# Editing an antibody Fv against a Flavobacteriales sorting domain protein

The target is a secretion system C-terminal sorting domain-containing protein from a Flavobacteriales bacterium.

Target sequence: MIIQPTMLNTSSAIEIQIQENSGTMVIKYNPQTDRTIYDLCDLNGRVIQTGPIHQEETVLDISSLSARKYVMLIVDGDRVISQRVTLAA

Starting Fv, numbered sequentially along each chain: VH: EVQLLQSGAELVRPGALVKLSCKASGFNFRLFFIHWVKQRPEQGLEWFGWILLGTGLTIYDPKFQGKASITADTSSNTAYLQLSSLTSEDTAVYYCAGLPRSEPERFYWGQGTSVTVSS VL: DVLMTQTPLSLPVSLGDQASISCRSSQSLLDSNGKNYLEWYLQKPGQSPKLLIYKASNRFSGVPDRFSGSGSGTDFTLKISRVEAEDLGVYYCFQHYDFPLTFGGGTKLEIK

Predicted complex (target, then binder):
């Protein structure tokens, strides 16, 4: 019997859309609490950008961000979701 | 106050397996990035991976995949480092380091755990 | 990887001397907000590294003012204006701007 860890939250993905022309990112996530936030982190875990998530779509300004890999975190009460994000040059 | 407390020294035989722990206090769960660093006196400090405690997401330097396994128990704010197939090259001090959200520009270090592999 | 080159590897001094340690990174550590992700640590035998300087030039709480950090981008310097016995040990520069985290090779500050 193989038991996989349930704390790898890979079964619940955040939908992220990069809009290159406007320098924006759209996070599609429906918050279940009024305290929901996102943290956009570099691969070393440093928080680059953070803000609230109030509704299903959240628009971020990413025009000042470097072309590299990041980790997006959503913290929604006790629930934490993570997803890798790549910004192209 | 941020504090990382590591498990005690290990004396182990070649080919064995050891599991080291790093317990965080003073963090909230949103800042559970725990990093692991190896130090041999002649080779300096080597970072080899981190774990995000809230999700279990890990990232390894490819040079350490297969040797090291990083895991966590989010309910106790504890990260673990398991080292397998031990050789004399694994004799080192192993540090954990935390990156708190409130101070994302600096790391806080544990006291280190000495591992000695003796044939 | 960001290569961190530290010089000298060994720095013998007399107590009271000024000491200067150089660190060069293979890529800029300066972000778009003007912050350098470069730290200086002192490690004494049997101890974990202790933070001296963060953001290239800011002394951490409790660090004596004889320590100063300078530089930006790829070239950084740590200076000790009057070396005391408690300052002896190995100094590391450390970048946490990009993956993987990397250290300089260390500079051993020791008595002549």
């Amino acid at each position: 019997m193989i038991i996989q860890p349930t704390m790898l939250n890979t079964s619940s993905a955040i939908e992220i859309q990069i809009q290159e022309n406007s320098g924006t990112m759209v996070i599609k996530y429906n918050p279940q609490t009024d305290r929901t936030i996102y943290d956009l982190c570099d691969l070393n875990g440093r928080v680059i950008q953070t803000g609230p998530i109030h509704q299903e779509e959240t628009v971020l300004d990413i025009s000042s961000l470097s072309a590299r890999k990041y980790v997006m975190l959503i913290v929604d009460g006790d629930r934490v979701i993570s997803q890798r994000v790549t910004l192209a040059a | 106050e941020v504090q990382l407390l590591q498990s005690g020294a290990e004396l182990v035989r070649p080919g064995a397996l050891v599991k080291l722990s790093c317990k965080a206090s003073g963090f909230n769960f949103r800042l559970f990035f725990i990093h692991w660093v190896k130090q041999r006196p002649e080779q300096g400090l080597e970072w080899f991976g981190w774990i995000l405690l809230g999700t279990g997401l890990t990232i390894y330097d490819p040079k350490f995949q297969g040797k090291a396994s990083i895991t966590a128990d989010t309910s106790s704010n504890t990260a673990y480092l398991q080292l397998s197939s031990l050789t004399s090259e694994d004799t080192a001090v192993y540090y954990c380091a935390g990156l708190p959200r409130s101070e994302p520009e600096r790391f806080y270090w544990g006291q280190g755990t000495s591992v000695t592999v003796s044939s | 990887d960001v290569l961190m080159t530290q010089t000298p590897l060994s720095l013998p001094v007399s107590l009271g001397d000024q000491a200067s340690i150089s660190c060069r990174s293979s890529q800029s550590l300066l972000d778009s907000n003007g912050k350098n992700y470069l730290e200086w640590y002192l490690q004494k035998p049997g101890q974990s590294p202790k933070l001296l300087i963060y953001k290239a030039s800011n002394r951490f709480s409790g660090v004596p003012d004889r320590f100063s950090g300078s530089g930006s981008g790829t070239d950084f310097t740590l200076k000790i204006s009057r070396v005391e016995a408690e300052d002896l040990g190995v100094y590391y520069c450390f970048q946490h701007y990009d993956f993987p985290l990397t250290f300089g090779g260390g500079t051993k500050l020791e008595i002549k």

Nothing here is measured in a lab: every structure and every effect comes from a computational prediction.

## Round 1: VH T55R + VH P104T + VL D31A + VL L101K

In the model, these edits render the binder far less sticky toward the target. The variant cannot be placed reliably, so its contacts are unknown. Previously, VH T55 lay against target V80, I81 and S82 and hydrogen-bonded to S82, while VL L101 touched target N44. Long, charged side chains may suit these spots poorly, but no single edit can be blamed. The starting design remains the incumbent.

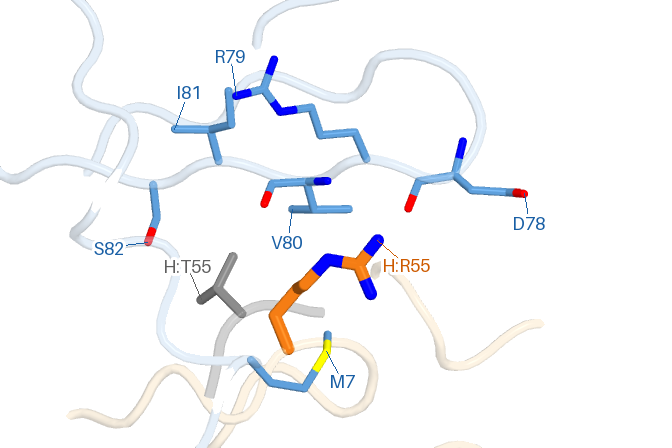
VH T55R near target V80, I81 and S82, overlaid on the earlier pose, with the old side chain gray, the new one orange and target residues blue. Dashes in these pictures mark polar contacts in a single prediction; the description keeps to bonds found in a majority of the models.

## Round 2: VH F29G

Adding VH F29G is expected to make binding much tighter. This CDR-H1 position has no lasting target contact before or after. New hydrogen bonds appear far away, from VL D31 to target S66 and from VL N33 to the backbone of target S64. Removing the ring may let the loop settle differently, though local contacts do not explain the gain. The edit joins the incumbent.

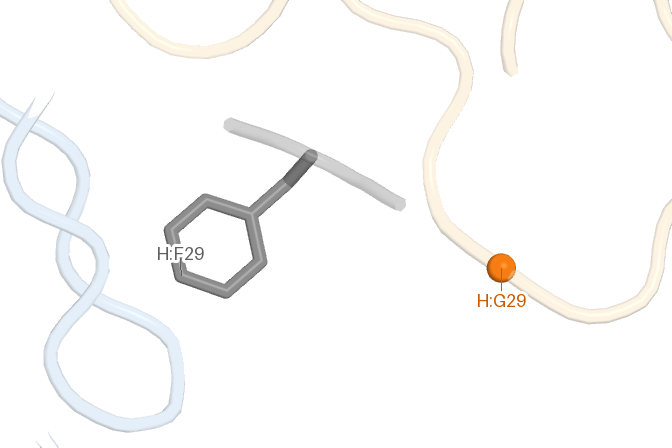
VH F29G, with the old binder overlaid on the new pose and no target residue close enough to draw.

## Round 3: VL F99P

The likely effect of VL F99P is that predicted binding gets weaker. Either residue touches target L43 from CDR-L3. Elsewhere, despite some new contacts, VH R30 loses its salt bridge to target D78 and VH F33 leaves target L73. Proline may shift how this particular design sits. The incumbent stands.

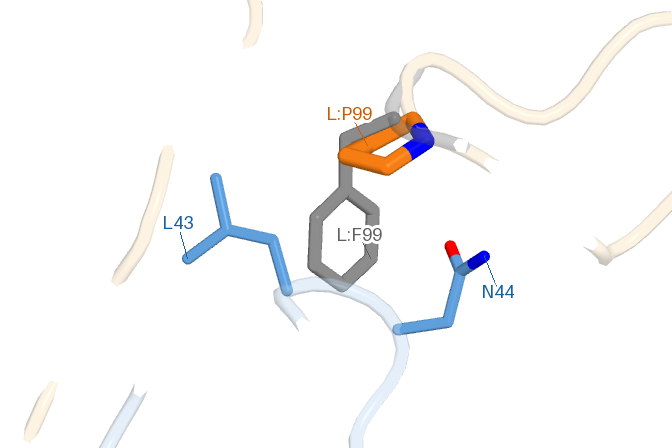
VL F99P beside target L43 and N44, with the old binder overlaid on the new pose.

## Round 4: VH F107K + VL Y37I + VL H96S + VL Y97L

As modelled, this set renders the binder much less sticky. VH F107 rested against target N44, whereas lysine puts a positive charge near target R46. VL Y37I gives up contact with target R68, and VL H96S loses hydrogen bonds to target N44 and R68. VL Y97L keeps its backbone bond to that arginine. Repulsion and lost bonds plausibly contribute, and the set is dropped.

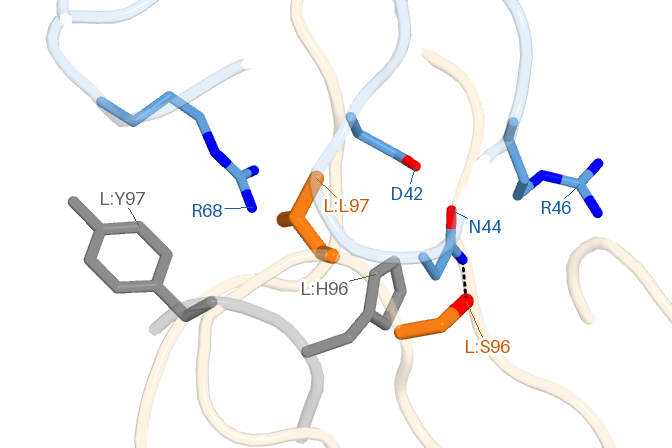
VL H96S and VL Y97L with target D42, N44, R46 and R68.

## Round 5: VL F94W

Adding VL F94W should, by prediction, make binding far weaker. The phenylalanine only grazes target N44, and tryptophan makes no lasting target contact. VL E39 loses its hydrogen bond to target N44, and VH F33 leaves target C41. The larger ring may disturb the neighbors that hold this target loop. The incumbent keeps VL F94.

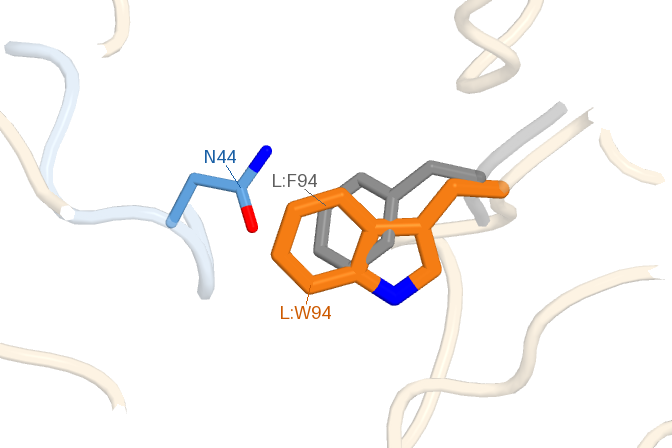
VL F94W near target N44.

## Round 6: VL L101F

The predicted effect of VL L101F is that binding gets much weaker. Leucine touches target L43, and phenylalanine reaches N44 as well. However, VH F33 loses target C41 and L73, and the bond from VL E39 to target N44 disappears. Extra bulk here seems to cost better contacts elsewhere, so the edit is discarded.

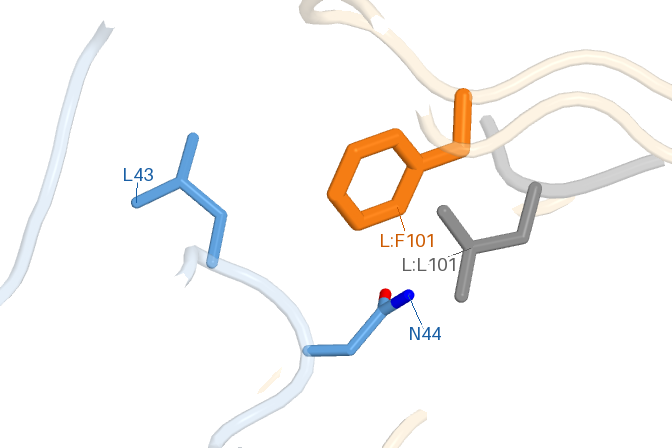
VL L101F beside target L43 and N44.

## Round 7: VL D98H

In the model, VL D98H renders the binder stickier. The aspartate's salt bridge to target K69 gives way to a hydrogen bond from the histidine's backbone to target N44, and the pose shifts. New backbone bonds also link VL H96 to target N44 and VH T58 to target R84, while some CDR-H3 contacts go. The benefit probably comes from this reseating more than from the histidine ring itself. The edit joins the incumbent.

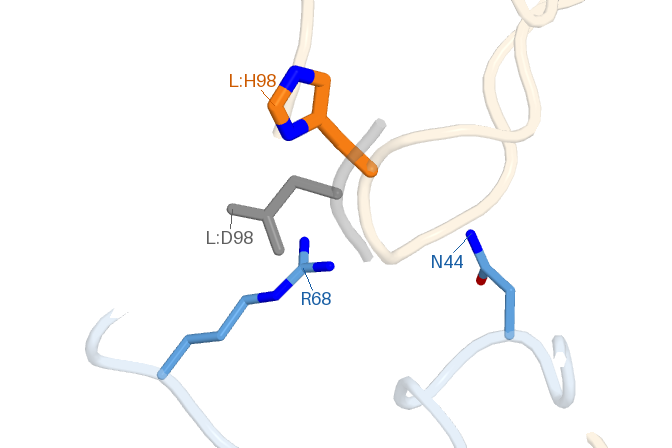
VL D98H near target N44 and R68, with the old binder overlaid on the new pose.

## Round 8: VH L52Y + VH G54F + VH T55S + VL F99I

Adding these edits is expected to make binding far weaker. VH Y52 keeps target L73 and reaches V80, which VH position 54 only brushes either way. VH S55 still hydrogen-bonds to target S82 but loses threonine's packing along V80 to S82, suggesting that the methyl group matters. VL I99 keeps target L43 but loses N44. The causes cannot be separated, and the incumbent stands.

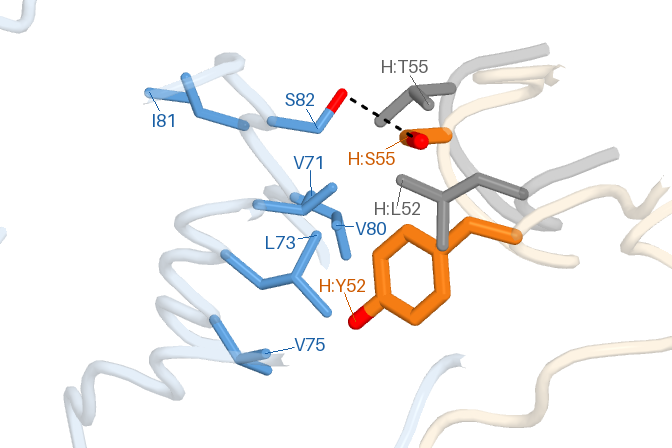
VH T55S and VH L52Y with target V71, L73, V75, V80, I81 and S82.

## Round 9: VL Y37I

The likely effect of VL Y37I is that predicted binding gets neither stronger nor weaker. Isoleucine lies against target R46 as tyrosine did. VL H96 loses its hydrogen bonding to that arginine, while VL Y97 gains a backbone bond to target R68. The aromatic ring appears dispensable here, but the edit is not kept.

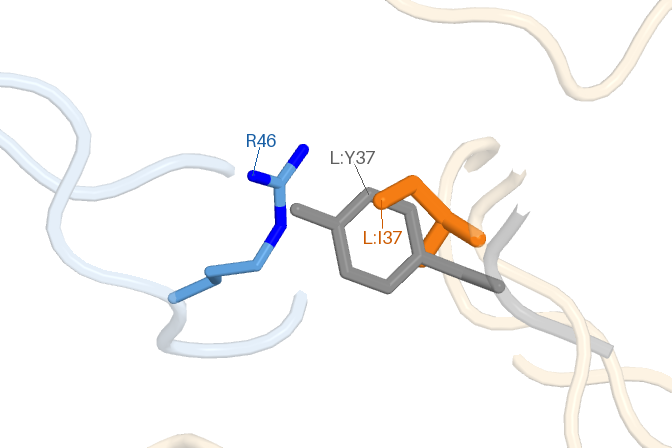
VL Y37I beside target R46.

## Round 10: VL L101V

As modelled, VL L101V leaves the binder about as sticky as before. Valine preserves leucine's contact with target N44. Together with round 6, this suggests that the position accepts a smaller aliphatic side chain more readily than a bulky ring. The incumbent retains leucine.

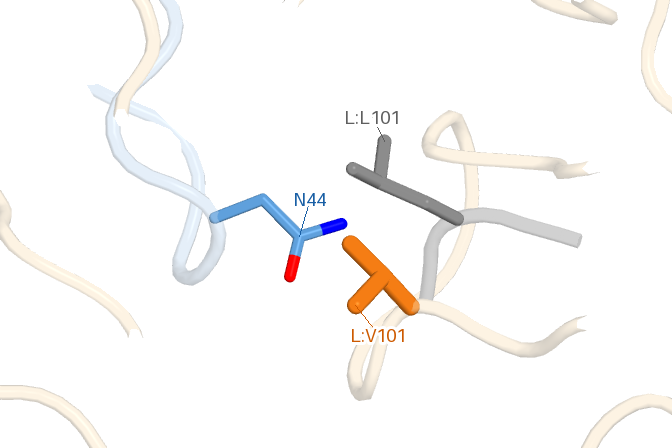
VL L101V beside target N44.

## Round 11: VH L99K

Adding VH L99K is predicted to make binding weaker. This CDR-H3 leucine rests against target R46, whereas lysine leaves it and only skims target N44. VH H35 and VL H96 also lose their hydrogen bonds to that asparagine. A positive charge is probably a poor substitute for nonpolar packing beside an arginine. The edit is dropped.

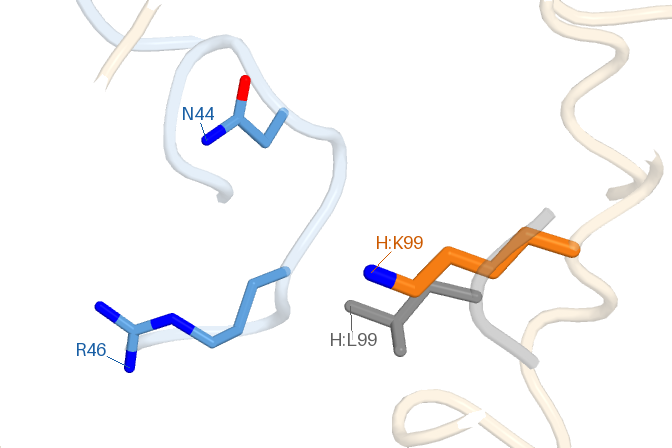
VH L99K near target N44 and R46.

## Round 12: VH H35D + VH L52K + VH T55F + VH F107T

The computed effect of these edits is that binding gets far weaker. No dependable binding arrangement emerges. In the incumbent, VH H35 bonds to the backbone of target N44, VH L52 covers target L73, VH T55 bonds to target S82, and VH F107 grazes target N44. Altering the loop and strand contacts together, with new charges at each, may be too disruptive. Nothing is carried forward.

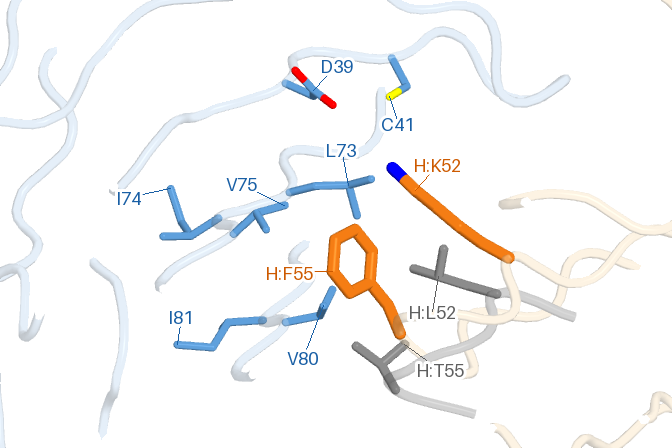
VH T55F and VH L52K near target L73, V75, V80 and I81, overlaid on the earlier pose.

## Round 13: VH L57M + VH I59E + VL Y37I + VL F99P

In the model, this combination renders the binder stickier. VH L57 touched only target R84, while the longer, flexible methionine also spreads over V71, S82 and Q83. VH I59E turns packing against target R84 into a salt bridge. VL Y37I lets go of target R46, and VL F99P adds target D42 to its contacts with L43 and N44.

The whole set joins the incumbent, with no edit individually credited. It includes the proline that was unfavorable in round 3, a reminder that an edit's effect can depend on its background.

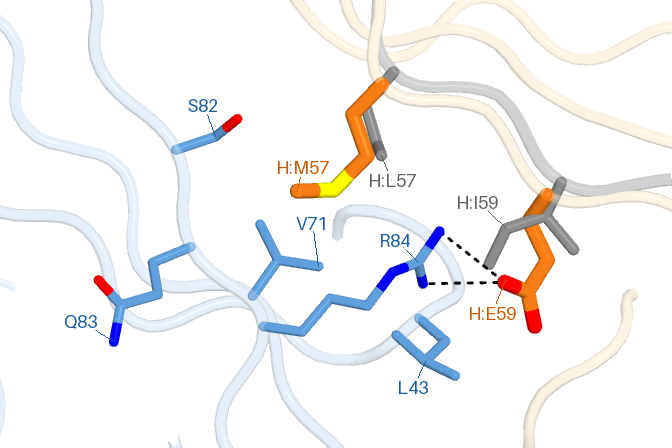
VH L57M and VH I59E with target L43, V71, S82, Q83 and R84.

## Round 14: VH F32Y + VH T55W + VH L99W + VH R101K

Adding this set is expected to make binding much weaker. VH Y32 hydrogen-bonds to target D39 but leaves the nonpolar V75 and V80. VH W55 reaches target L73 and swaps its hydrogen bond from S82 to the I81 backbone. VH W99 adds target N44, and VH K101 preserves the salt bridge to target D39. The contacts do not clearly explain so large a loss, though the tryptophans may crowd the interface. The incumbent stands.

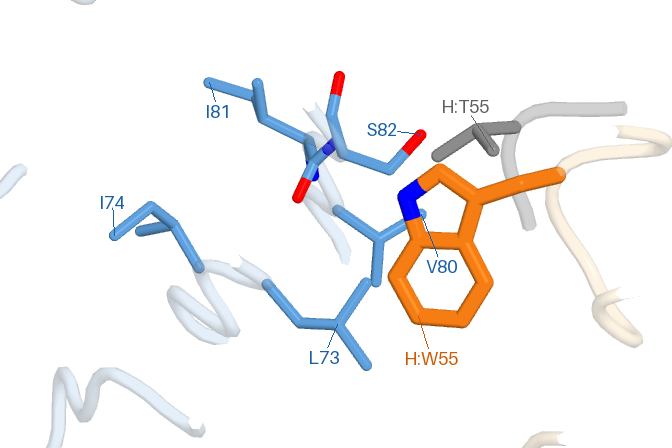
VH T55W with target L73, I74, V80, I81 and S82.

## Round 15: VH L53K

The likely effect of VH L53K is no real change in predicted binding. Both residues make only glancing contact with target V80. This CDR-H2 side chain probably faces mostly solvent, where a charge costs little. The edit is not kept.

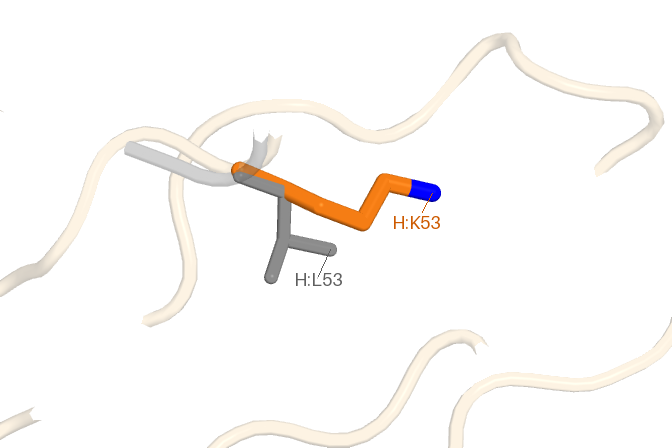
VH L53K, with no target residue close enough to draw.

## Round 16: VH F33M + VH F107I + VL D31G + VL H96E

As modelled, these edits render the binder far less sticky. VH F33M loses target C41 and V71, while VH F107I and VL D31G alter only marginal contacts. VL E96 forms a salt bridge with target R68 but also approaches the negative D42. The pose shifts, and VH F32 leaves target L73, V75 and V80. Lost nonpolar packing and repulsion may outweigh the new charge pairing. The set is dropped.

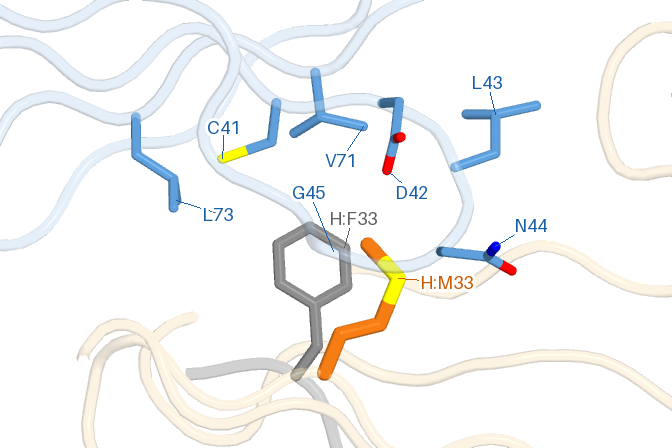
VH F33M among target C41, L43, N44, G45, V71 and L73.

## Round 17: VL P99F

Adding VL P99F should leave predicted binding about the same. The restored phenylalanine keeps target L43 and N44 but loses D42, and a backbone bond to target N44 passes from VL L101 to VL H98. Proline therefore seems unnecessary for the gain in round 13. The incumbent retains it.

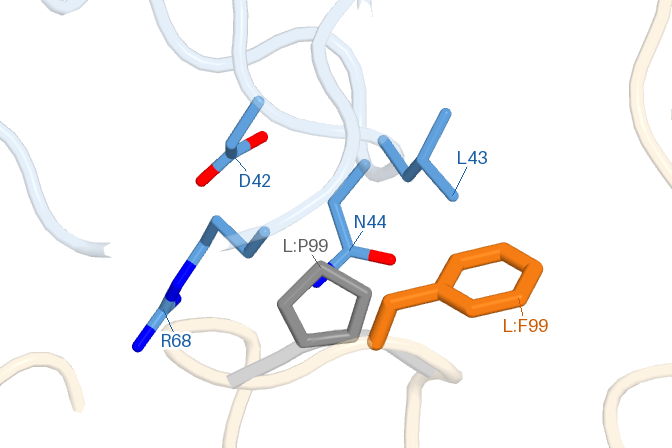
VL P99F with target D42, L43, N44 and R68.

## Round 18: VH E59L

The predicted effect of VH E59L is that binding gets neither stronger nor weaker. Leucine trades the salt bridge with target R84 for nonpolar contact with target L43, so either chemistry appears to serve. With rounds 9 and 17, this points to VH L57M as the likeliest source of the gain in round 13, although it is never tried alone. The incumbent keeps glutamate.

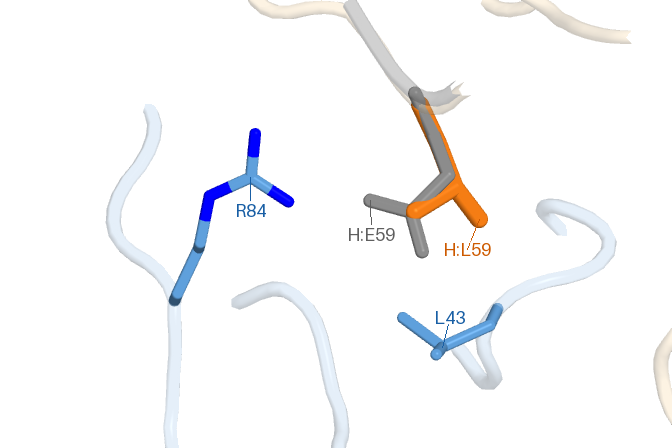
VH E59L with target L43 and R84.

## The final design

The best design is the one from round 13, carrying VH F29G + VH L57M + VH I59E + VL Y37I + VL D98H + VL F99P. It is predicted to bind far better than the start, with a confidently modelled interface.

Final sequence: VH: EVQLLQSGAELVRPGALVKLSCKASGFNGRLFFIHWVKQRPEQGLEWFGWILLGTGMTEYDPKFQGKASITADTSSNTAYLQLSSLTSEDTAVYYCAGLPRSEPERFYWGQGTSVTVSS VL: DVLMTQTPLSLPVSLGDQASISCRSSQSLLDSNGKNILEWYLQKPGQSPKLLIYKASNRFSGVPDRFSGSGSGTDFTLKISRVEAEDLGVYYCFQHYHPPLTFGGGTKLEIK

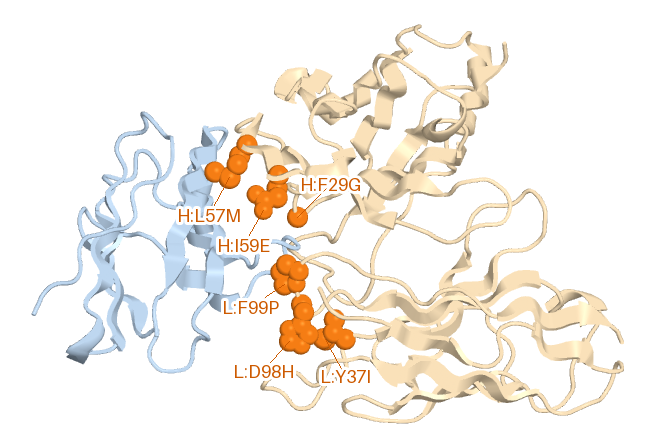
The whole final complex, with the target pale blue, the binder pale orange and side chains that differ from the start as orange spheres.

## What this target wants from a binder

The predictions favor a close fit around the target loop from D42 to R46. VH H35, VH W50 and the backbone of CDR-L3 supply hydrogen bonds to target L43 and N44. They favor a modest aliphatic residue at VL 101, either leucine or valine, and leucine over lysine at VH 99 beside target R46.

On the target's strands, the favored design covers C41, V71, L73, V75 and V80 with nonpolar VH F32, F33 and L52. VH T55 both packs and hydrogen-bonds at target S82, VH M57 stretches toward target R84, and VH R101 pairs with target D39. Support for these side chains comes from their contacts and from grouped edits, so their individual importance is uncertain.

Away from direct contact, the predictions favor glycine at VH 29, and they prefer histidine to aspartate at VL 98, probably through effects on the pose. VH 53, VH 59 and VL 37 tolerate the alternatives tried singly, as does VL 99 in the final background. They disfavor larger rings at VL 94 and VL 101 and positive charge near target R46, and they suggest caution with negative charge near target D42 or any edit that pulls VH F32 and F33 off the target's nonpolar surface.